Q: The target is a Rap1a immunity protein domain-containing protein from Enterobacterales.

Target sequence: MGFTMKKTLALFSALIPLYSVAGFYNGNDLDYWASSLSKSNKGLPLTASNESDASAFQGYVAGVYDTGEGVLFCPPERSALKQMTDIVTDYLIKHPEKRNAQGADLVSIALSEKFPCKK

Starting nanobody binder: QVQLVESGGGSVQAGGSLRLSCAASGSTSTIKIMAWFRQAPGKGREGVAVIDRGIHYADAVKGRFTISQDNAKNTLYLQMNSLKPEDTAMYYCAALPGFLLSNAYFDPVLYAYWGQGTQVTVSS

This is the structural model for those sequences.
């Protein structure tokens, strides 16, 4: 959909996405960052850019985790962030067709699938 | 794994009603979001109605269609009233075993499980 019109509505919304959602990062951004974290986990050399990207992925996943834990997904107590980033990385690798979706949704889906809450 | 099977489609004249059903089987306790999508000939797949933590409708069907579910029977329903020729499409049931943080509940790429579809044809 473009910028203009429909309905009985008035106009202007670049986002009137009927059902689109804005976000800063999508699954392609996350997948790129996740590759830098994978290098770090294997002890491979990192550039400064790779270190920054790895940290961005860790922070992004941690942010979604802190927002959703106990509500959207229920991992065991004392679950490590590395486990969460491993799960999200695997999800992104297995679902390249979903990478245009908003990053937070992909993280939430990946964690929700692995750690459903009871009831 | 989850299997979804739609039923209840058919032909009806404009102004009529149909009730679609979607029976879910398998690991149904993992499903968090269920939805109806539709695809008209020559067009892309579009969202119709979704149950997540709330209920959401596409503008084109709001007030005419009602989504509901019966958890005891693992069945999703779509009551379609005041049908129009523009509602002619293949209707699909879809399920997502996770939650969204955004309002992208009508993005079909996010749904993991799909039924084969049931045809609804509305003649003028």
């Amino acid at each position: 959909m473009g910028f203009t019109m429909k309905k009985t509505l008035a106009l202007f919304s670049a986002l009137i996405p009927l059902y689109s959602v804005a976000g800063f990062y999508n699954g392609n951004d996350l997948d790129y960052w996740a590759s830098s974290l994978s290098k770090s986990n294997k002890g491979l050399p990192l550039t400064a850019s790779n270190e920054s990207d790895a940290s961005a992925f860790q922070g992004y996943v941690a942010g979604v985790y802190d927002t959703g834990e106990g509500v959207l997904f229920c991992p065991p107590e004392r679950s490590a962030l590395k486990q969460m980033t491993d799960i999200v990385t695997d999800y992104l690798i297995k679902h390249p067709e979903k990478r245009n979706a908003q990053g937070a949704d992909l993280v939430s889906i990946a964690l929700s699938e692995k750690f459903p809450c009871k009831k | 794994q989850v299997q979804l099977v739609e039923s209840g489609g058919g032909s009806v004249q404009a102004g009529g009603s149909l009730r679609l059903s979607c029976a879910a089987s398998g690991s149904t306790s993992t499903i968090k979001i269920m939805a109806w999508f539709r695809q008209a000939p020559g067009k892309g797949r579009e969202g119709v109605a979704v149950i997540d933590r709330g209920i959401h409708y596409a503008d084109a069907v709001k007030g005419r269609f009602t989504i509901s579910q019966d958890n005891a029977k693992n069945t999703l329903y779509l009551q379609m009233n005041s049908l129009k020729p523009e509602d002619t499409a293949m209707y699909y049931c879809a399920a997502l075993p996770g939650f969204l943080l955004s309002n992208a509940y009508f993005d079909p790429v996010l749904y993991a499980y799909w039924g084969q579809g049931t045809q609804v044809t509305v003649s003028s």

A: All structures and binding outcomes here are predictions, with no measurements behind them.

Q: How would L96V+Y105F in the binder change the interaction with the target?

A: It likely wouldn't change predicted binding, so the start remains the parent sequence, the best design so far. In CDR3, Val96 rests against target Ile109 as Leu96 does. Phe105 gains a backbone hydrogen bond to target Tyr19, but binder Leu101 loses contact with target Leu72 and Ser108, perhaps offsetting that gain.

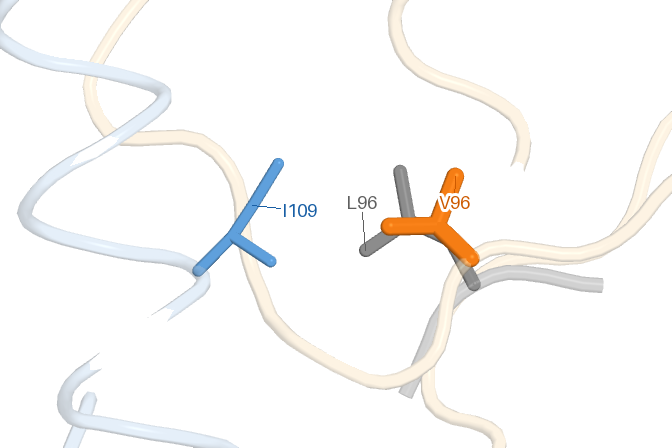
L96V beside target Ile109, with the old side chain gray, the new one orange and the target blue. The close-ups each come from a single predicted structure, whose polar contacts are dashed; the text counts only contacts that most of the models share.

Q: If we introduced P97V+N103D+A104S, should we expect the binder to improve?

A: No, expect no meaningful change, and the parent sequence stays. Val97 takes over proline's contact with target Glu113, while binder positions 103 and 104 only graze the target before and after.

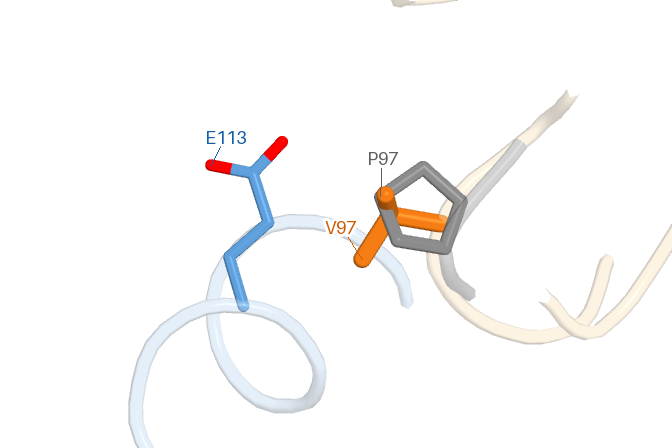
P97V near target Glu113, with the old binder overlaid on the new pose.

Q: If only variants that improve binding are kept, does F99L+L101I qualify?

A: It qualifies; predicted binding goes up, and this becomes the parent sequence. Leu99 keeps phenylalanine's contact with target Leu72 and its backbone hydrogen bonds to Ser108 and Ser112, adding one to the backbone of Ile109. Ile101 trades target Val64 for Thr67 and adds packing against Asp105. These aliphatic shapes may fit the helical surface better, though neither replacement can be credited alone.

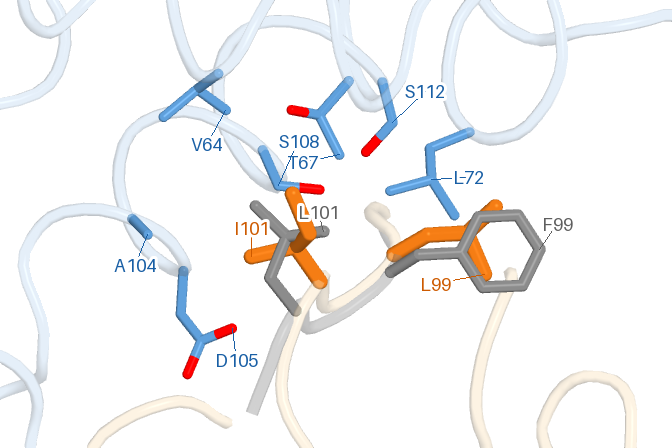
F99L+L101I among target Val64, Thr67, Leu72, Asp105, Ser108 and Ser112.

Q: Suppose we introduce S29D+T30V+I31Q. What happens to binding?

A: Predicted binding increases, and all three replacements join the parent sequence. The pose shifts, and these previously unengaged CDR1 positions reach the target's C-terminal loop. Asp29 and Gln31 form backbone-to-backbone hydrogen bonds with target Lys119 and Cys117, respectively, while Val30 lies against target Pro116. Gln31 also bonds to the backbone of target Val71. This added foothold probably outweighs the loss of some CDR3 contacts, including Ile101's with target Thr67.

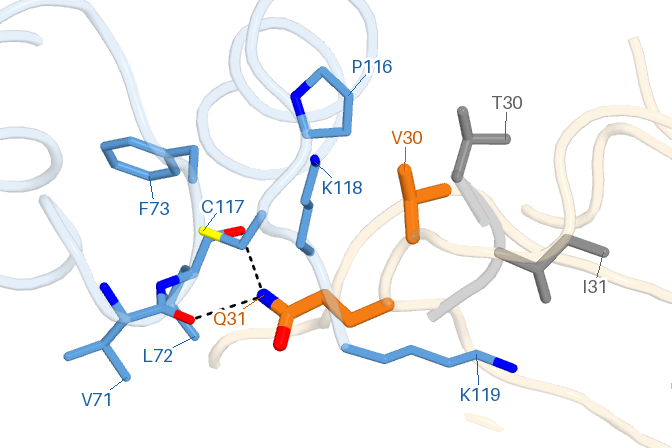
T30V+I31Q near target Val71, Pro116, Cys117 and Lys119, with the old binder overlaid on the new pose.

Q: How would L110K change the interaction?

A: It would greatly weaken it in the predictions, so it is not kept. Binder Leu110 sits against target Ile109. Lysine retains that contact, reaches target Ala101 and forms a salt bridge with Asp105, so the contacts don't explain the decline. One possibility is that pulling its charge out of water costs more than the bridge repays.

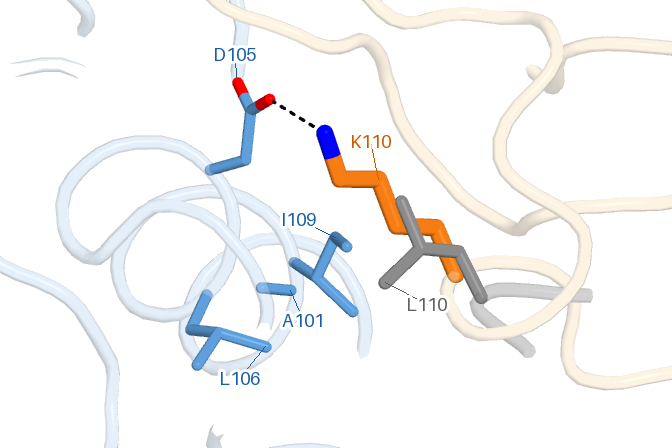
L110K among target Ala101, Asp105, Leu106 and Ile109.

Q: Should we expect A112K to improve the binder?

A: No, expect about the same binding, leaving the parent sequence unchanged. Binder Ala112 has no lasting contact, whereas lysine forms a salt bridge with target Glu113. Binder Pro97 meanwhile loses its contact with that glutamate, which may cancel any benefit.

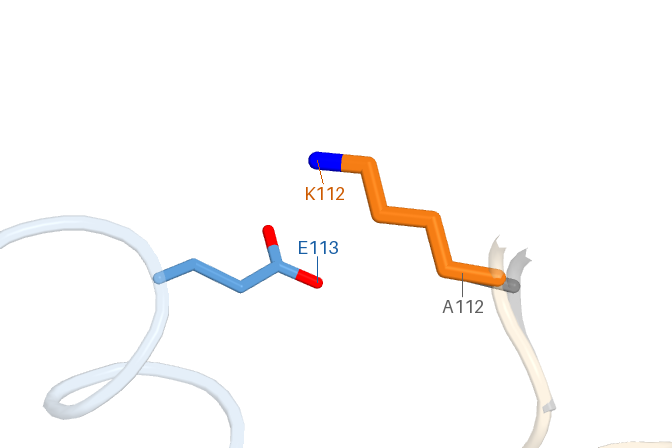
A112K beside target Glu113.

Q: Does L99I+L100P qualify as an improvement?

A: It doesn't; predicted binding goes down. Ile99 lies against target Ser112 instead of Leu72, while Pro100 preserves leucine's contacts with target Asp105 and Ile109. The pose shifts, and CDR1 loses hydrogen bonds to target Lys119 and Val71. Isoleucine and proline both restrict the backbone more than leucine, so either might reposition the loop.

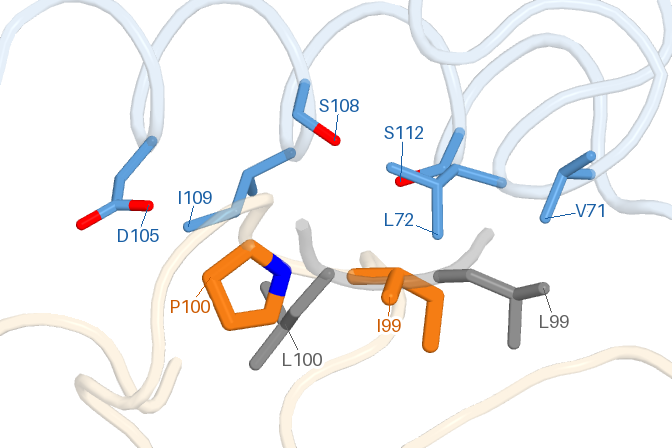
L99I+L100P near target Leu72, Asp105, Ile109 and Ser112.

Q: What happens to binding with R53K+L100D+S102V?

A: Predicted binding decreases sharply. In the parent sequence, Arg53 only brushes target Leu72, Leu100 covers target Asp105 and Ile109, and Ser102 hydrogen-bonds to that same aspartate. The variant cannot be placed reliably, so its contacts are unknown. Plausibly, Asp100 repels target Asp105, while Val102 lacks the hydroxyl to bond with it.

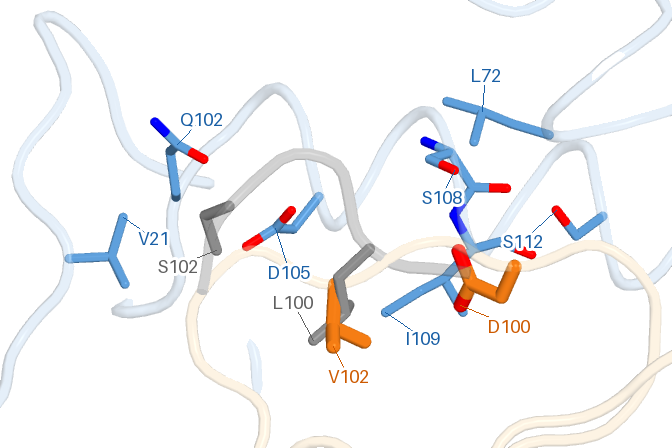
L100D+S102V near target Gln102, Asp105 and Ile109, with the variant overlaid on the parent sequence's pose.

Q: How would D59M+L96Y change the interaction?

A: It is predicted to weaken it greatly. Binder Asp59 has no stable contact, while Leu96 meets target Ile109. A bulkier tyrosine might crowd that spot, but the variant has no trustworthy pose, and the replacements' effects cannot be separated.

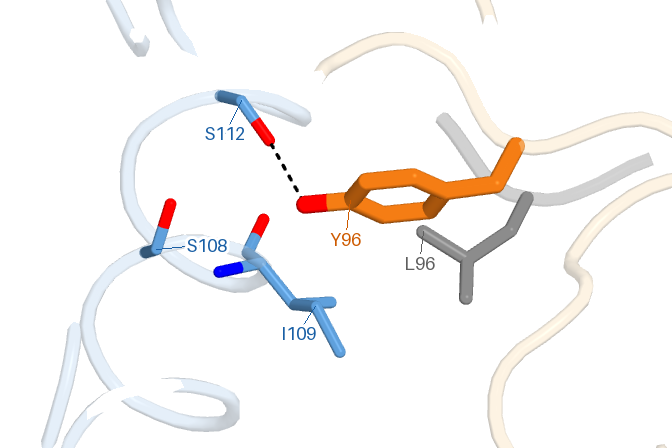
L96Y near target Ser108, Ile109 and Ser112.

Q: If we introduced A104F, should we expect an improvement?

A: No, expect a decline. Binder Ala104 skims target Asp105, and phenylalanine only skims target Tyr19. Such faint contacts don't explain the loss, although the larger ring appears to find no pocket.

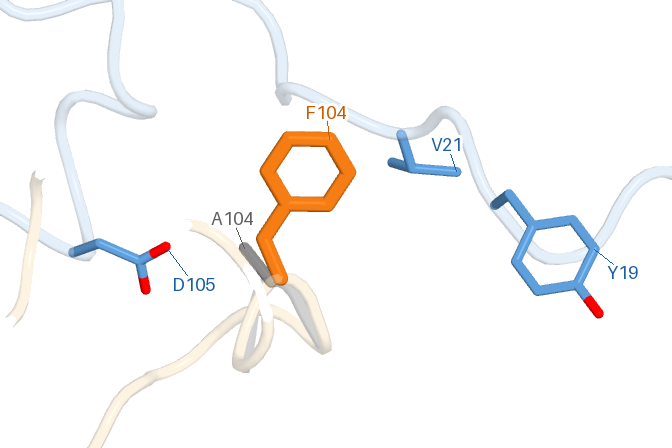
A104F near target Tyr19, Val21 and Asp105.

Q: Does R53S+L110E make the cut?

A: It doesn't; predicted binding falls steeply. Binder Arg53 lightly touches target Leu72 and Leu110 rests on target Ile109, but the variant's placement is too uncertain to assign new contacts. Glutamate may suit this partly hydrophobic patch poorly, especially near target Asp105, though R53S could also contribute.

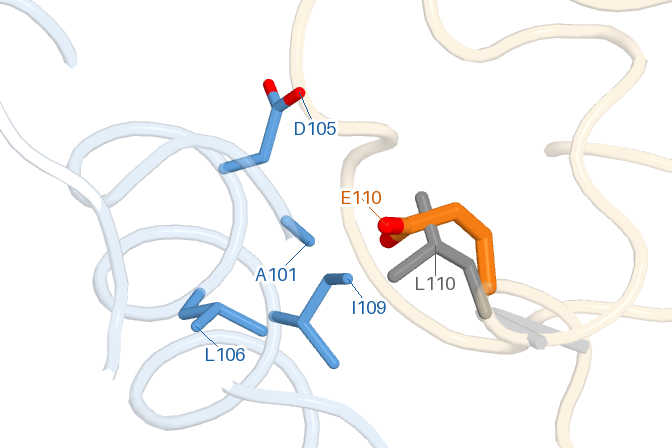
L110E near target Ala101, Asp105, Leu106 and Ile109, with the variant overlaid on the parent sequence's pose.

Q: Suppose we introduce D29E+Q31Y+V109S. What happens?

A: Predicted binding decreases greatly. Glu29 and Tyr31 hold no steady contacts, giving up the bonds that Asp29 and Gln31 make to target Lys119, Cys117 and Val71. Binder Thr28 also releases target Lys119. Ser109 replaces valine's packing against target Lys98 with a backbone hydrogen bond. Losing the CDR1 foothold is the likely cause, though no single replacement can be blamed.

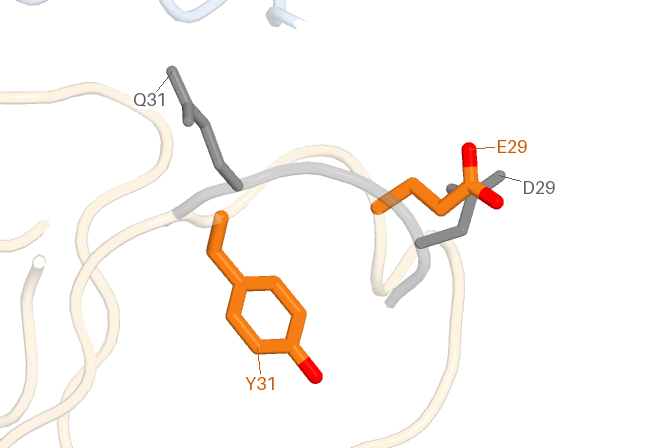
D29E+Q31Y, with the old binder overlaid on the new pose and no target residue near enough to draw.

Q: How would L99R+N103Y change the interaction?

A: It would weaken modelled binding considerably. Arg99 keeps leucine's contacts with target Leu72 and Ser108, and binder position 103 stays unengaged. Binder Gln31 loses its bond to target Val71, but that hardly explains so large a drop. A charge beside the hydrophobic target Leu72 may be costly.

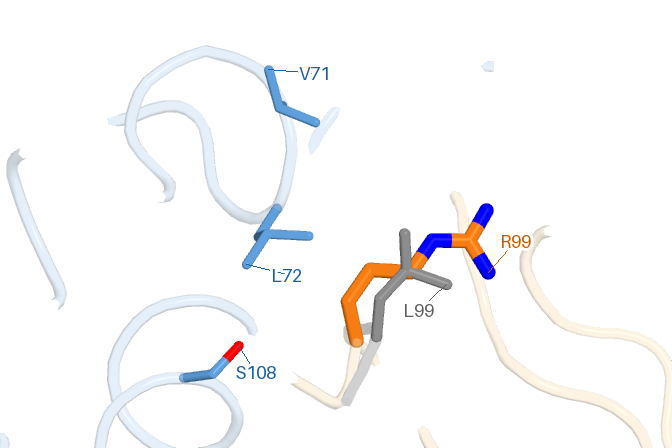
L99R beside target Val71, Leu72 and Ser108.

Q: Should we expect L100I+S102A to improve the binder?

A: No, expect a large decline, so the parent sequence still stands. Ile100 keeps leucine's contacts with target Asp105 and Ile109. Ala102 retains the backbone hydrogen bond to target Asp105 but loses the one from serine's hydroxyl, and binder Gln31 again loses target Val71. The missing hydroxyl is a plausible cause, though this pair doesn't isolate it.

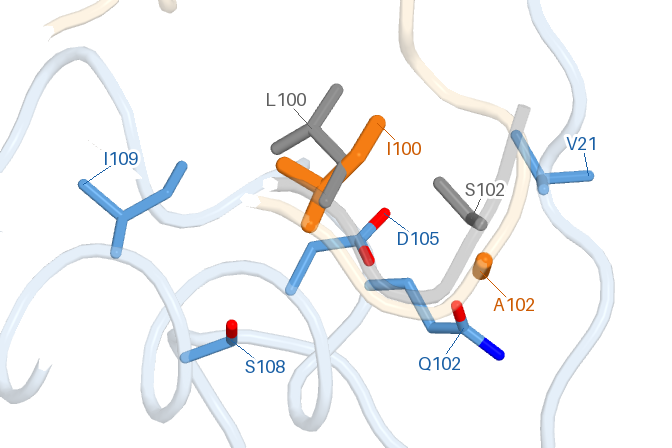
L100I+S102A near target Gln102, Asp105 and Ile109.

Q: Does L110W qualify as an improvement?

A: It qualifies; predicted binding goes up, and it joins the parent sequence. Where leucine meets only target Ile109, tryptophan also spans Lys98, Ala101, Asp105 and Leu106. Its broad, uncharged ring probably covers this patch more fully. Binder Phe106 also gains packing and a backbone hydrogen bond with target Tyr19, while binder Pro97 loses target Glu113.

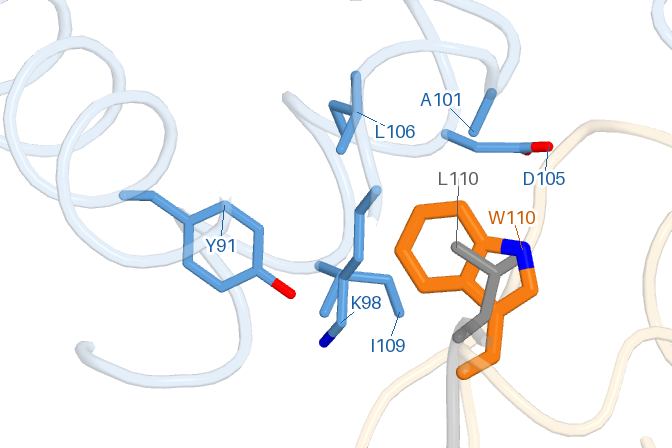
L110W among target Tyr91, Lys98, Ala101, Asp105, Leu106 and Ile109.

Q: Which design is best overall?

A: The one carrying S29D+T30V+I31Q+F99L+L101I+L110W. It is predicted to bind far better than the start, with a confidently modelled interface.

Final sequence: QVQLVESGGGSVQAGGSLRLSCAASGSTDVQKIMAWFRQAPGKGREGVAVIDRGIHYADAVKGRFTISQDNAKNTLYLQMNSLKPEDTAMYYCAALPGLLISNAYFDPVWYAYWGQGTQVTVSS

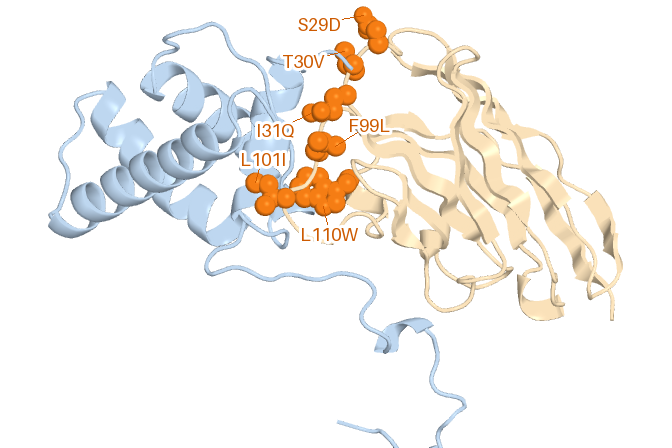
The final complex, with the target pale blue, the binder pale orange and side chains that differ from the start as orange spheres.

Q: What does this target want from a binder?

A: The predictions favor a hydrophobic CDR3 against target Leu72 and the helix bearing Asp105, Ser108 and Ile109. On the binder, that means aliphatic Leu96, Leu99, Leu100 and Ile101, a small hydrogen-bond donor at Ser102 facing the aspartate, and a broad aromatic at position 110. Binder Phe106, Asp107 and Pro108 add contacts with target Tyr19.

They also favor a CDR1 foothold on the target's C-terminal loop, built largely from backbone hydrogen bonds. In the final model, acidic Asp29 pairs with target Lys118, nonpolar Val30 meets target Pro116, and polar Gln31 links target Val71 and Cys117.

The predictions disfavor lysine at binder position 110 and phenylalanine at 104. Combined replacements suggest, less certainly, avoiding charge at 99 or 100, glutamate at 110, proline at 100, tyrosine at 31 or 96, and loss of the Ser102 hydroxyl. Overall, they favor broad packing and preserved hydrogen bonds over simply adding a salt bridge.